Side-chain swaps in a minibinder for a B30.2/SPRY domain-containing protein

The target was a B30.2/SPRY domain-containing protein from Clupeocephala.

Target sequence, possibly a single domain of the protein: MKRIQQYAVDVTLDPDTAHPGLSLSEDRKQVRHVDRRQNLPDNPNRFSLCTGILGKKGFSSGEFYYEVQVKGKTDWDLGVTRESSNRKGYITLSPQNGYWCVWLRNRYQYQANTSSPVCLSLREKPQKVGVFVDYEESQVSFYDVEARSRIYSFTGCTFTEKLYPYFRTLQK

Starting binder sequence: QSAESEREMRKLGELVRDMIRRGASDEALRELRAFLRRMAHMVDPENRRRVLALLRMVERELRRRAQ

Backbone model:
């Protein structure tokens, strides 16, 4: 854990990619879902149906790491995506479509988004999740930060573009 | 709802109804069912209700075929 944390980057969220139902904090580091939707102009980079958002900065080489607080959350997606990934309409979250994610559904169901999603058996609910990308080793790894344990690793990935942090939430 | 979101939900609805009407295979409907189940967790509450309505249509048709 300490070794990969040296590659930590400061992730801020990109409001141009935000689904219209998401509200960002002033420092662009927190996101929450709001009941009142804004009538925003269409934007080719914006998620249209899925309540997702991307990090502002993309990465195309080396190692990078970021952490996300998920304490008290019952439904979320978290990972990285390709710059060119589809953001409009419905999205199939898969490596083939440029998404490498772990998600939580229905309060307790953790899965990694392989082409046939893999159920993850976690001993405890993570409160903070770390995401580590090693571009040259073609790997995306997920960690329970406080337990200092690996949740899941995608290996043998095909990285041909910039990768952006990806998040989805319905939490207020 | 954005105009883009509304267009995309209409297209999805038309796809589901068309696949049932034209007699799409059980395998295709089961794939559509799985997709709609996943999508229901990814969209806002208003669109979720619409996705769940479409999911019920697919499940009803699969049950009808099993009789």
């Amino acid at each position: 854990m300490k070794r990969i944390q040296q590659y930590a980057v400061d992730v801020t969220l990109d409001p141009d990619t935000a689904h219209p139902g998401l509200s960002l904090s002033e420092d662009r580091k927190q996101v929450r879902h709001v009941d009142r939707r804004q009538n925003l102009p269409d934007n080719p980079n914006r998620f249209s149906l899925c309540t997702g958002i991307l990090g502002k900065k993309g990465f195309s080489s080396g190692e990078f790491y970021y952490e996300v607080q998920v304490k008290g959350k019952t439904d979320w997606d978290l990972g990285v995506t390709r710059e060119s990934s589809n953001r409009k309409g419905y999205i199939t979250l898969s490596p083939q479509n440029g998404y490498w994610c772990v998600w939580l559904r229905n309060r307790y169901q953790y899965q990694a988004n392989t082409s046939s999603p893999v159920c993850l058996s976690l001993r405890e609910k993570p409160q903070k999740v770390g995401v580590f990308v090693d571009y040259e080793e073609s790997q995306v790894s997920f960690y329970d930060v406080e337990a200092r344990s690996r949740i899941y690793s995608f290996t043998g990935c095909t990285f041909t573009e910039k990768l952006y942090p990806y998040f989805r939430t319905l939490q207020k | 709802q954005s105009a883009e979101s509304e267009r995309e939900m209409r297209k999805l609805g038309e796809l589901v109804r068309d696949m049932i009407r034209r007699g799409a295979s059980d395998e295709a409907l089961r794939e559509l069912r799985a997709f709609l189940r996943r999508m229901a967790h990814m969209v806002d509450p208003e669109n979720r209700r619409r996705v769940l309505a479409l999911l019920r249509m697919v499940e009803r048709e699969l049950r009808r075929r099993a009789q």

All structures and outcomes described here were computed, and none was verified by measurement.

The first variant combined L12->F and V43->K, and its predicted grip on the target loosened. In the starting design, which served as the first template, L12 had rested against target Y90 and V43 against target L49. The variant could not be placed reliably, so its contacts were unknown. A charge beside a leucine or extra bulk beside the tyrosine could each have been costly.

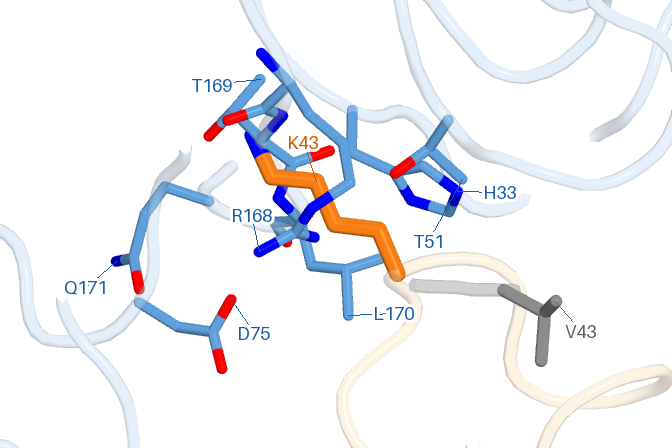
V43->K is laid onto the template's pose near target T51, D75 and R168, with the old side chain gray, the new one orange and target residues blue. The close-ups each come from a single predicted structure, whose polar contacts are dashed; a bond that most other predictions lack is treated as absent in the text.

With E4->R and D44->L, the binder was predicted to hold the target less firmly. Both acids had formed salt bridges, E4 with target K88 and D44 with target R37, although E4 also lay near the like charge of target D42. No dependable pose emerged for the variant. Giving up two charge pairs at once was a plausible cause.

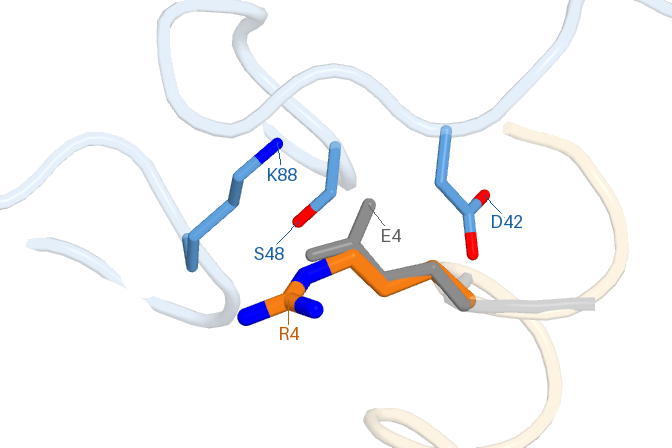
E4->R is laid onto the template's pose beside target D42, S48 and K88.

The F35->V and V43->M variant was compared with the template, and its predicted binding was judged about equivalent. Valine touched target Y90 as the phenylalanine had, and methionine took over the contact with target L49. Both positions apparently tolerated a different hydrophobic side chain, unless opposing effects cancelled. Neither swap was kept.

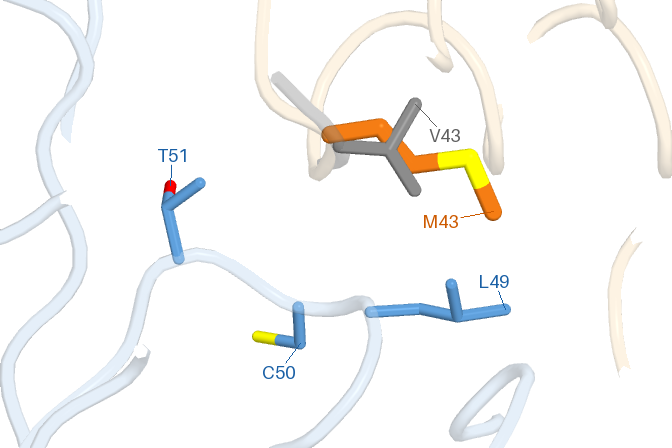
V43->M is shown with target L49, C50 and T51.

Consider E4->F with D44->N. Relative to the template, the predicted affinity was lowered. Again the acids that had paired with target K88 and R37 were removed, this time for uncharged residues, and again the binder's position was uncertain. Neither replacement could form a salt bridge, but the pair did not reveal which loss mattered.

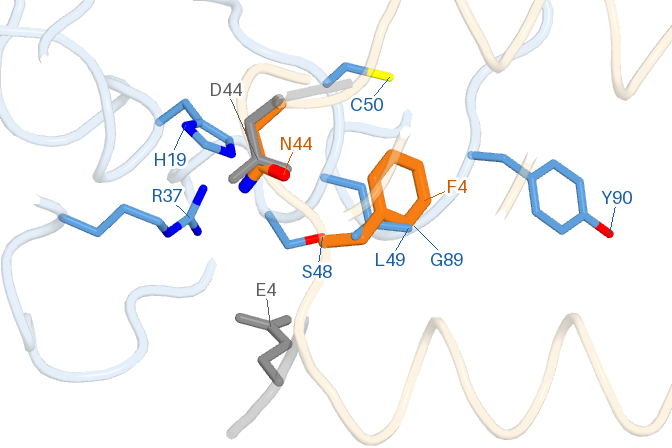
E4->F and D44->N are laid onto the template's pose near target H19, R37, S48 and L49.

The modelled grip of the S5->A and M39->F variant tightened greatly. Position 5, in the first helix, only grazed target S48 and L49 before and after. In the second helix, F39 lay against target L49 and Y90, as methionine had, and its broad, rigid ring may have filled that hydrophobic space better. Elsewhere, binder L15 reached target Y90, and binder R38 met target W103 and P117. F39 seemed the likelier contributor, though neither swap was tested alone. This variant became the template.

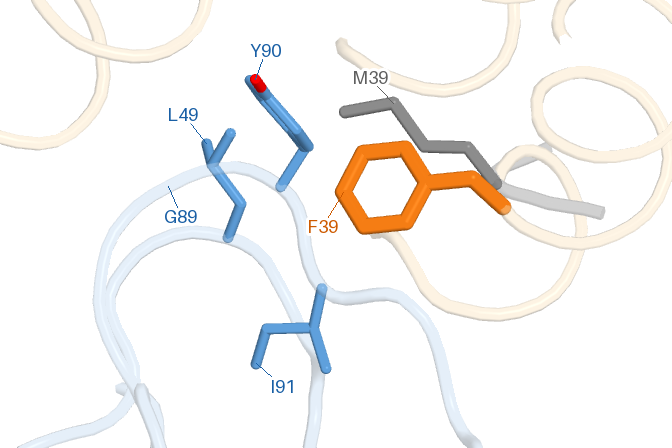
M39->F is shown with target L49, G89, Y90 and I91.

With D44->L alone, the binder was expected to hold the target about as firmly. This loop residue traded its salt bridge to target R37 for packing against target H19 and T51, apparently an even exchange. That cast suspicion on position 4 in the earlier variants lacking both acids, although their template was different. D44 stayed.

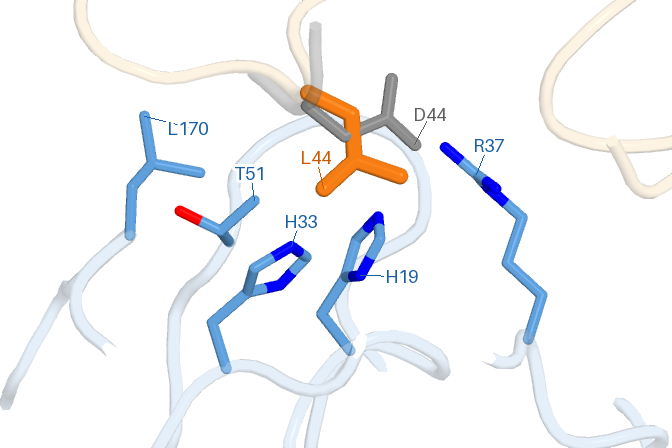
D44->L is shown with target H19, H33, R37 and T51.

The E8->D and M9->K variant was weighed against the template, and its predicted binding was judged far worse. D8 kept the glutamate's contacts with target L49 and G89 and added hydrogen bonds to target S48 and the G89 backbone. K9 still lay against target L49, but brought a charge where methionine had offered a nonpolar surface, making it the likelier problem. Binder L15 also left target Y90, while binder D44 gained contact with target H33.

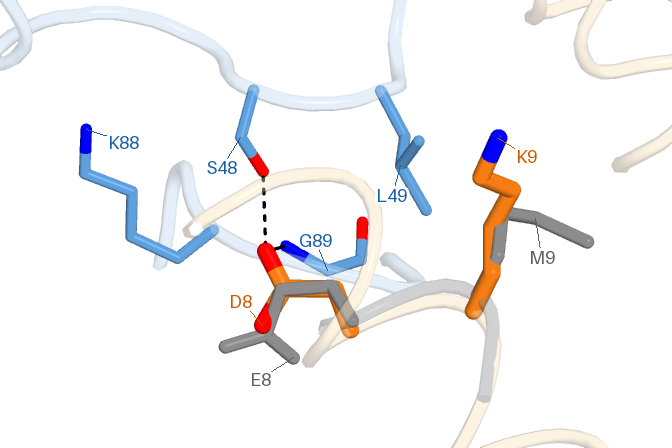
E8->D and M9->K are shown with target S48, L49, K88 and G89.

Next came Q1->R with F39->E, for which the computed affinity fell sharply. Q1 had hydrogen-bonded to target R37, and F39 had covered target L49 and Y90. The variant had no trustworthy pose. Burying a carboxylate in that hydrophobic site would probably be expensive, and an arginine near target R37 could have added repulsion.

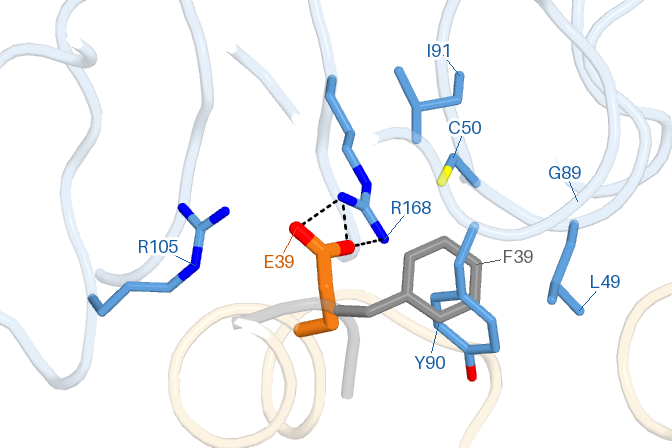
F39->E is shown with target L49, C50, Y90 and I91.

The predicted grip of the E8->D and R38->N variant tightened. The shorter acid at position 8 again added hydrogen bonds to target S48 and the G89 backbone. N38 stayed against target W103 and gained a hydrogen bond to target R105, a neighbour likely to suit a neutral amide better than another arginine. Binder M42 lost contact with target I91. Both swaps entered the template, and the result strengthened the suspicion that K9 had caused the earlier drop.

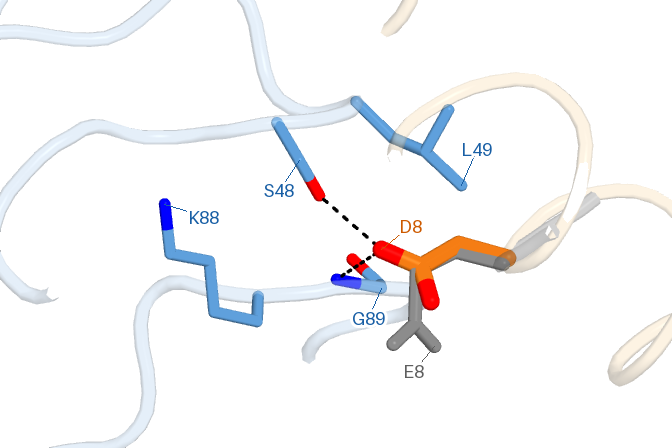
E8->D is shown with target S48, L49, K88 and G89.

With Q1->S and N47->H, the modelled binder held the target about as firmly as before. Position 1 gave up its hydrogen bond to target R37 and bonded to target D42 instead. In the third helix, N47 had only skimmed target R37 and L49, whereas H47 hydrogen-bonded to the former and leaned on the latter. The new contacts brought no clear net benefit, and the template was unchanged.

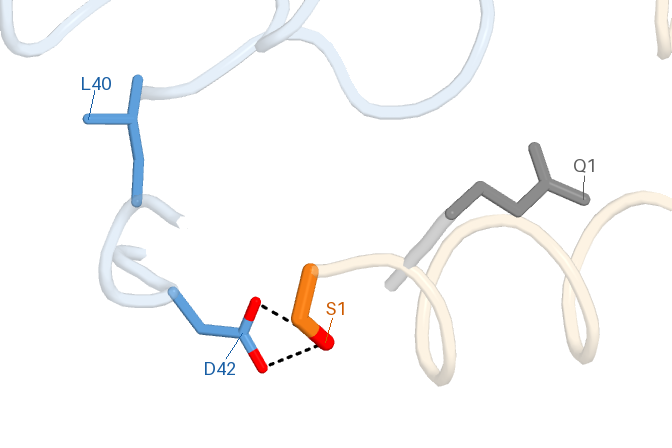
Q1->S is shown near target L40 and D42, with the old binder laid onto the new pose.

The D8->S and M9->V variant was set against the template, and its computed binding was judged worse. S8 touched only target G89, losing the aspartate's hydrogen bonds and its contact with target L49. V9 still met that leucine, as binder N47 now did, but binder Q1 lost its bond to target R37 and binder L15 left target Y90. The missing hydrogen bonds offered one explanation, and valine's poor fit in helices another.

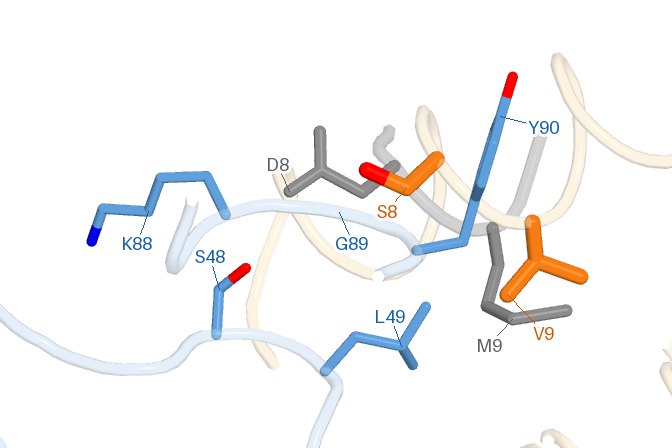
D8->S and M9->V are shown with target S48, L49, G89 and Y90.

Take H41->S with D44->E. The expected affinity was far lower than the template's. H41 had lain against target R105 while its backbone hydrogen-bonded to target R168, but S41 made no lasting contact, and the binder adopted a different pose. E44 preserved the salt bridge to target R37. Since position 44 had already tolerated leucine, losing the histidine was the more probable cause.

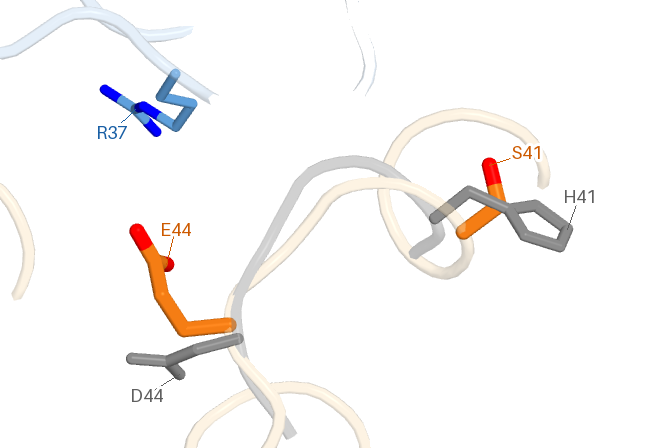
D44->E and H41->S are shown with target R37, with the old binder laid onto the new pose.

The computed grip of the F35->G variant tightened. The phenylalanine had pressed against target Y90 and T92, whereas glycine hardly reached Y90. Binder L32 and L36 now settled against that tyrosine, and F39 reached target I91, although binder L15 lost target Y90 and Q1 lost its bond to target R37. Glycine usually destabilizes a helix, but here removing the side chain seemingly let its neighbours sit closer. The valine tried earlier had still occupied that space. G35 joined the template.

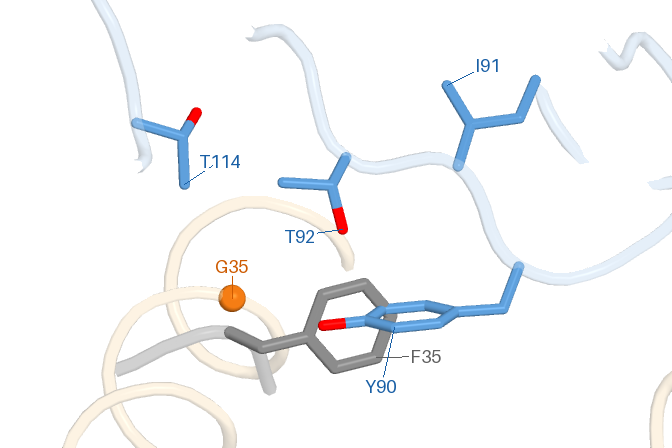
F35->G is shown with target Y90, I91, T92 and T114.

With E4->K and D8->K, the binder was predicted to hold the target less firmly. Position 4 switched its salt bridge from target K88 to target D42. K8 remained against target L49 and G89 but lacked the aspartate's hydrogen bonds, and binder L32 slipped off target Y90. Because position 4 found a new partner, the loss at position 8 looked more important, consistent with the earlier serine variant.

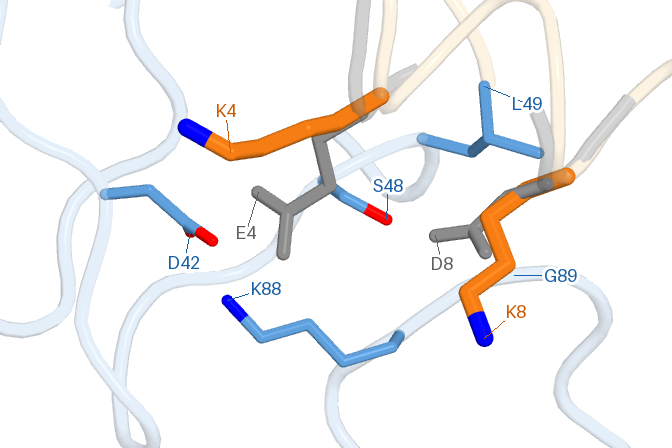
D8->K and E4->K are shown with target D42, S48, K88 and G89.

The L32->F and F39->L variant was compared with the template, and its modelled binding was judged worse. F32 maintained contact with target Y90. L39, however, lost target L49 and only brushed Y90 and I91, suggesting that leucine was too small to replace the ring. Binder L36 also parted from target Y90, and binder H41 lost a hydrogen bond to target D75.

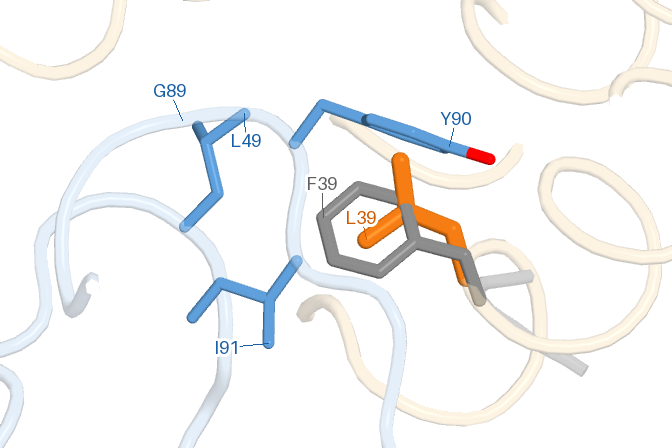
F39->L is shown with target L49, G89, Y90 and I91.

Consider L12->H with F39->W. The predicted affinity was lowered. Tryptophan kept the phenylalanine's partners and added target C50 and G89, while H12 stayed on target Y90. Binder D44 gained contact with target H19, and binder E46 paired with target R37. Yet L32 and L36 both left target Y90. The larger ring may have propped the second helix away, or the more polar histidine may have suited the tyrosine less well.

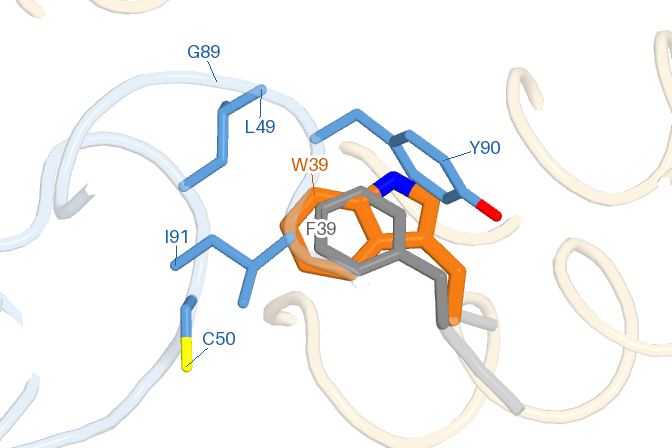
F39->W is shown with target L49, C50, G89, Y90 and I91.

The modelled grip of the A5->S and M42->Y variant loosened. S5 gained a hydrogen bond to the backbone of target S48. Y42 kept the methionine's backbone bonding to target T51 and its contacts with target C50, L93 and R168, but exchanged I91 for W103 and R105. Binder N38 lost its hold on those same two residues, so the tyrosine may have crowded it out. Binder L32 also left target Y90.

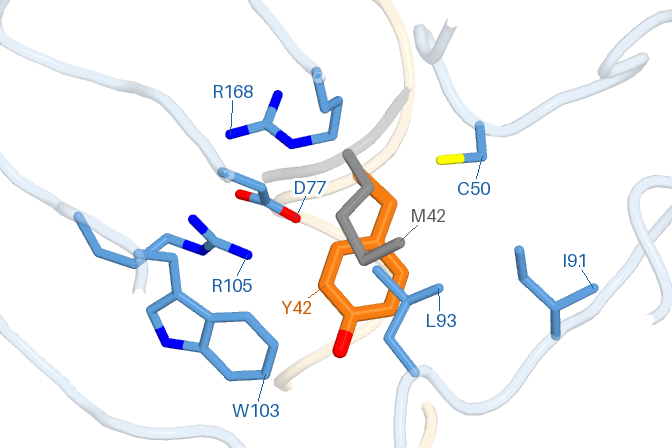
M42->Y is shown with target C50, I91, L93, W103, R105 and R168.

With L12->R and R48->S, the binder was expected to hold the target less firmly. R12 still lay against target Y90, and the backbone of binder G35 gained a hydrogen bond to it, but binder L32 lost its contact there. R48 had only grazed target L170, and S48 had no stable partner. A charge among the leucines surrounding target Y90 seemed the likelier cost.

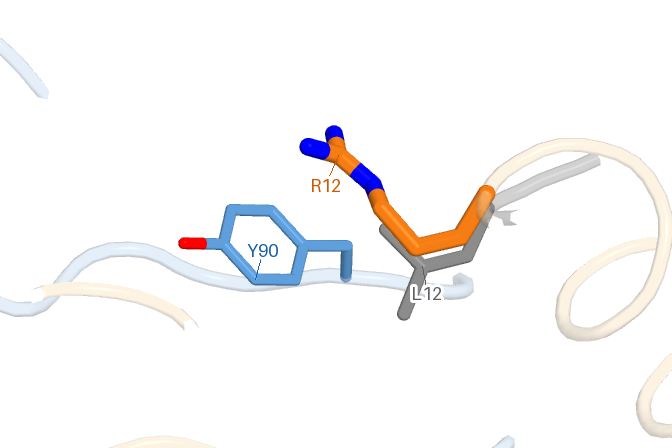
L12->R is shown with target Y90.

The best design overall was the template carrying S5->A, E8->D, F35->G, R38->N and M39->F. Its interface was confidently modelled, and its predicted binding was far better than that of the starting design.

Final binder sequence: QSAEAERDMRKLGELVRDMIRRGASDEALRELRAGLRNFAHMVDPENRRRVLALLRMVERELRRRAQ

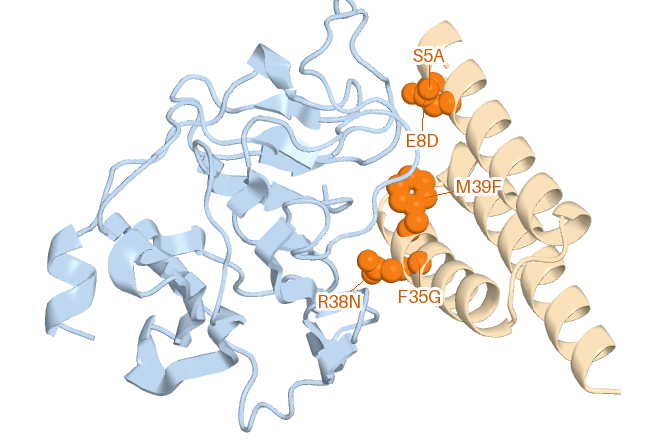
The whole final complex is shown with the target pale blue, the binder pale orange and the side chains that differ from the start as orange spheres.

The predictions favored hydrophobic cover for target L49, Y90 and I91. Binder F39 touched all three, supported by M9 and V43 on the leucine and by L12, L32 and L36 on the tyrosine, with glycine at 35 apparently making room. Variants that put a charge at binder position 9, 12, 39 or 43 all fared worse, as did those with leucine or tryptophan at 39. Each carried a second swap, so these preferences remained inferences.

Around that core, the predictions favored short polar side chains that could hydrogen-bond: D8 to target S48 and G89, and N38 to target R105. They also favored keeping histidine at 41, beside target D75, R105 and R168, and methionine over a bulky ring at 42, where the backbone paired with target T51. The salt bridges from E4 to target K88 and from D44 to target R37 were retained, though the latter could be traded for packing. Extra contacts alone did not ensure better predicted binding, and the swaps to avoid included those that gained contacts while drawing the second helix's leucines off target Y90.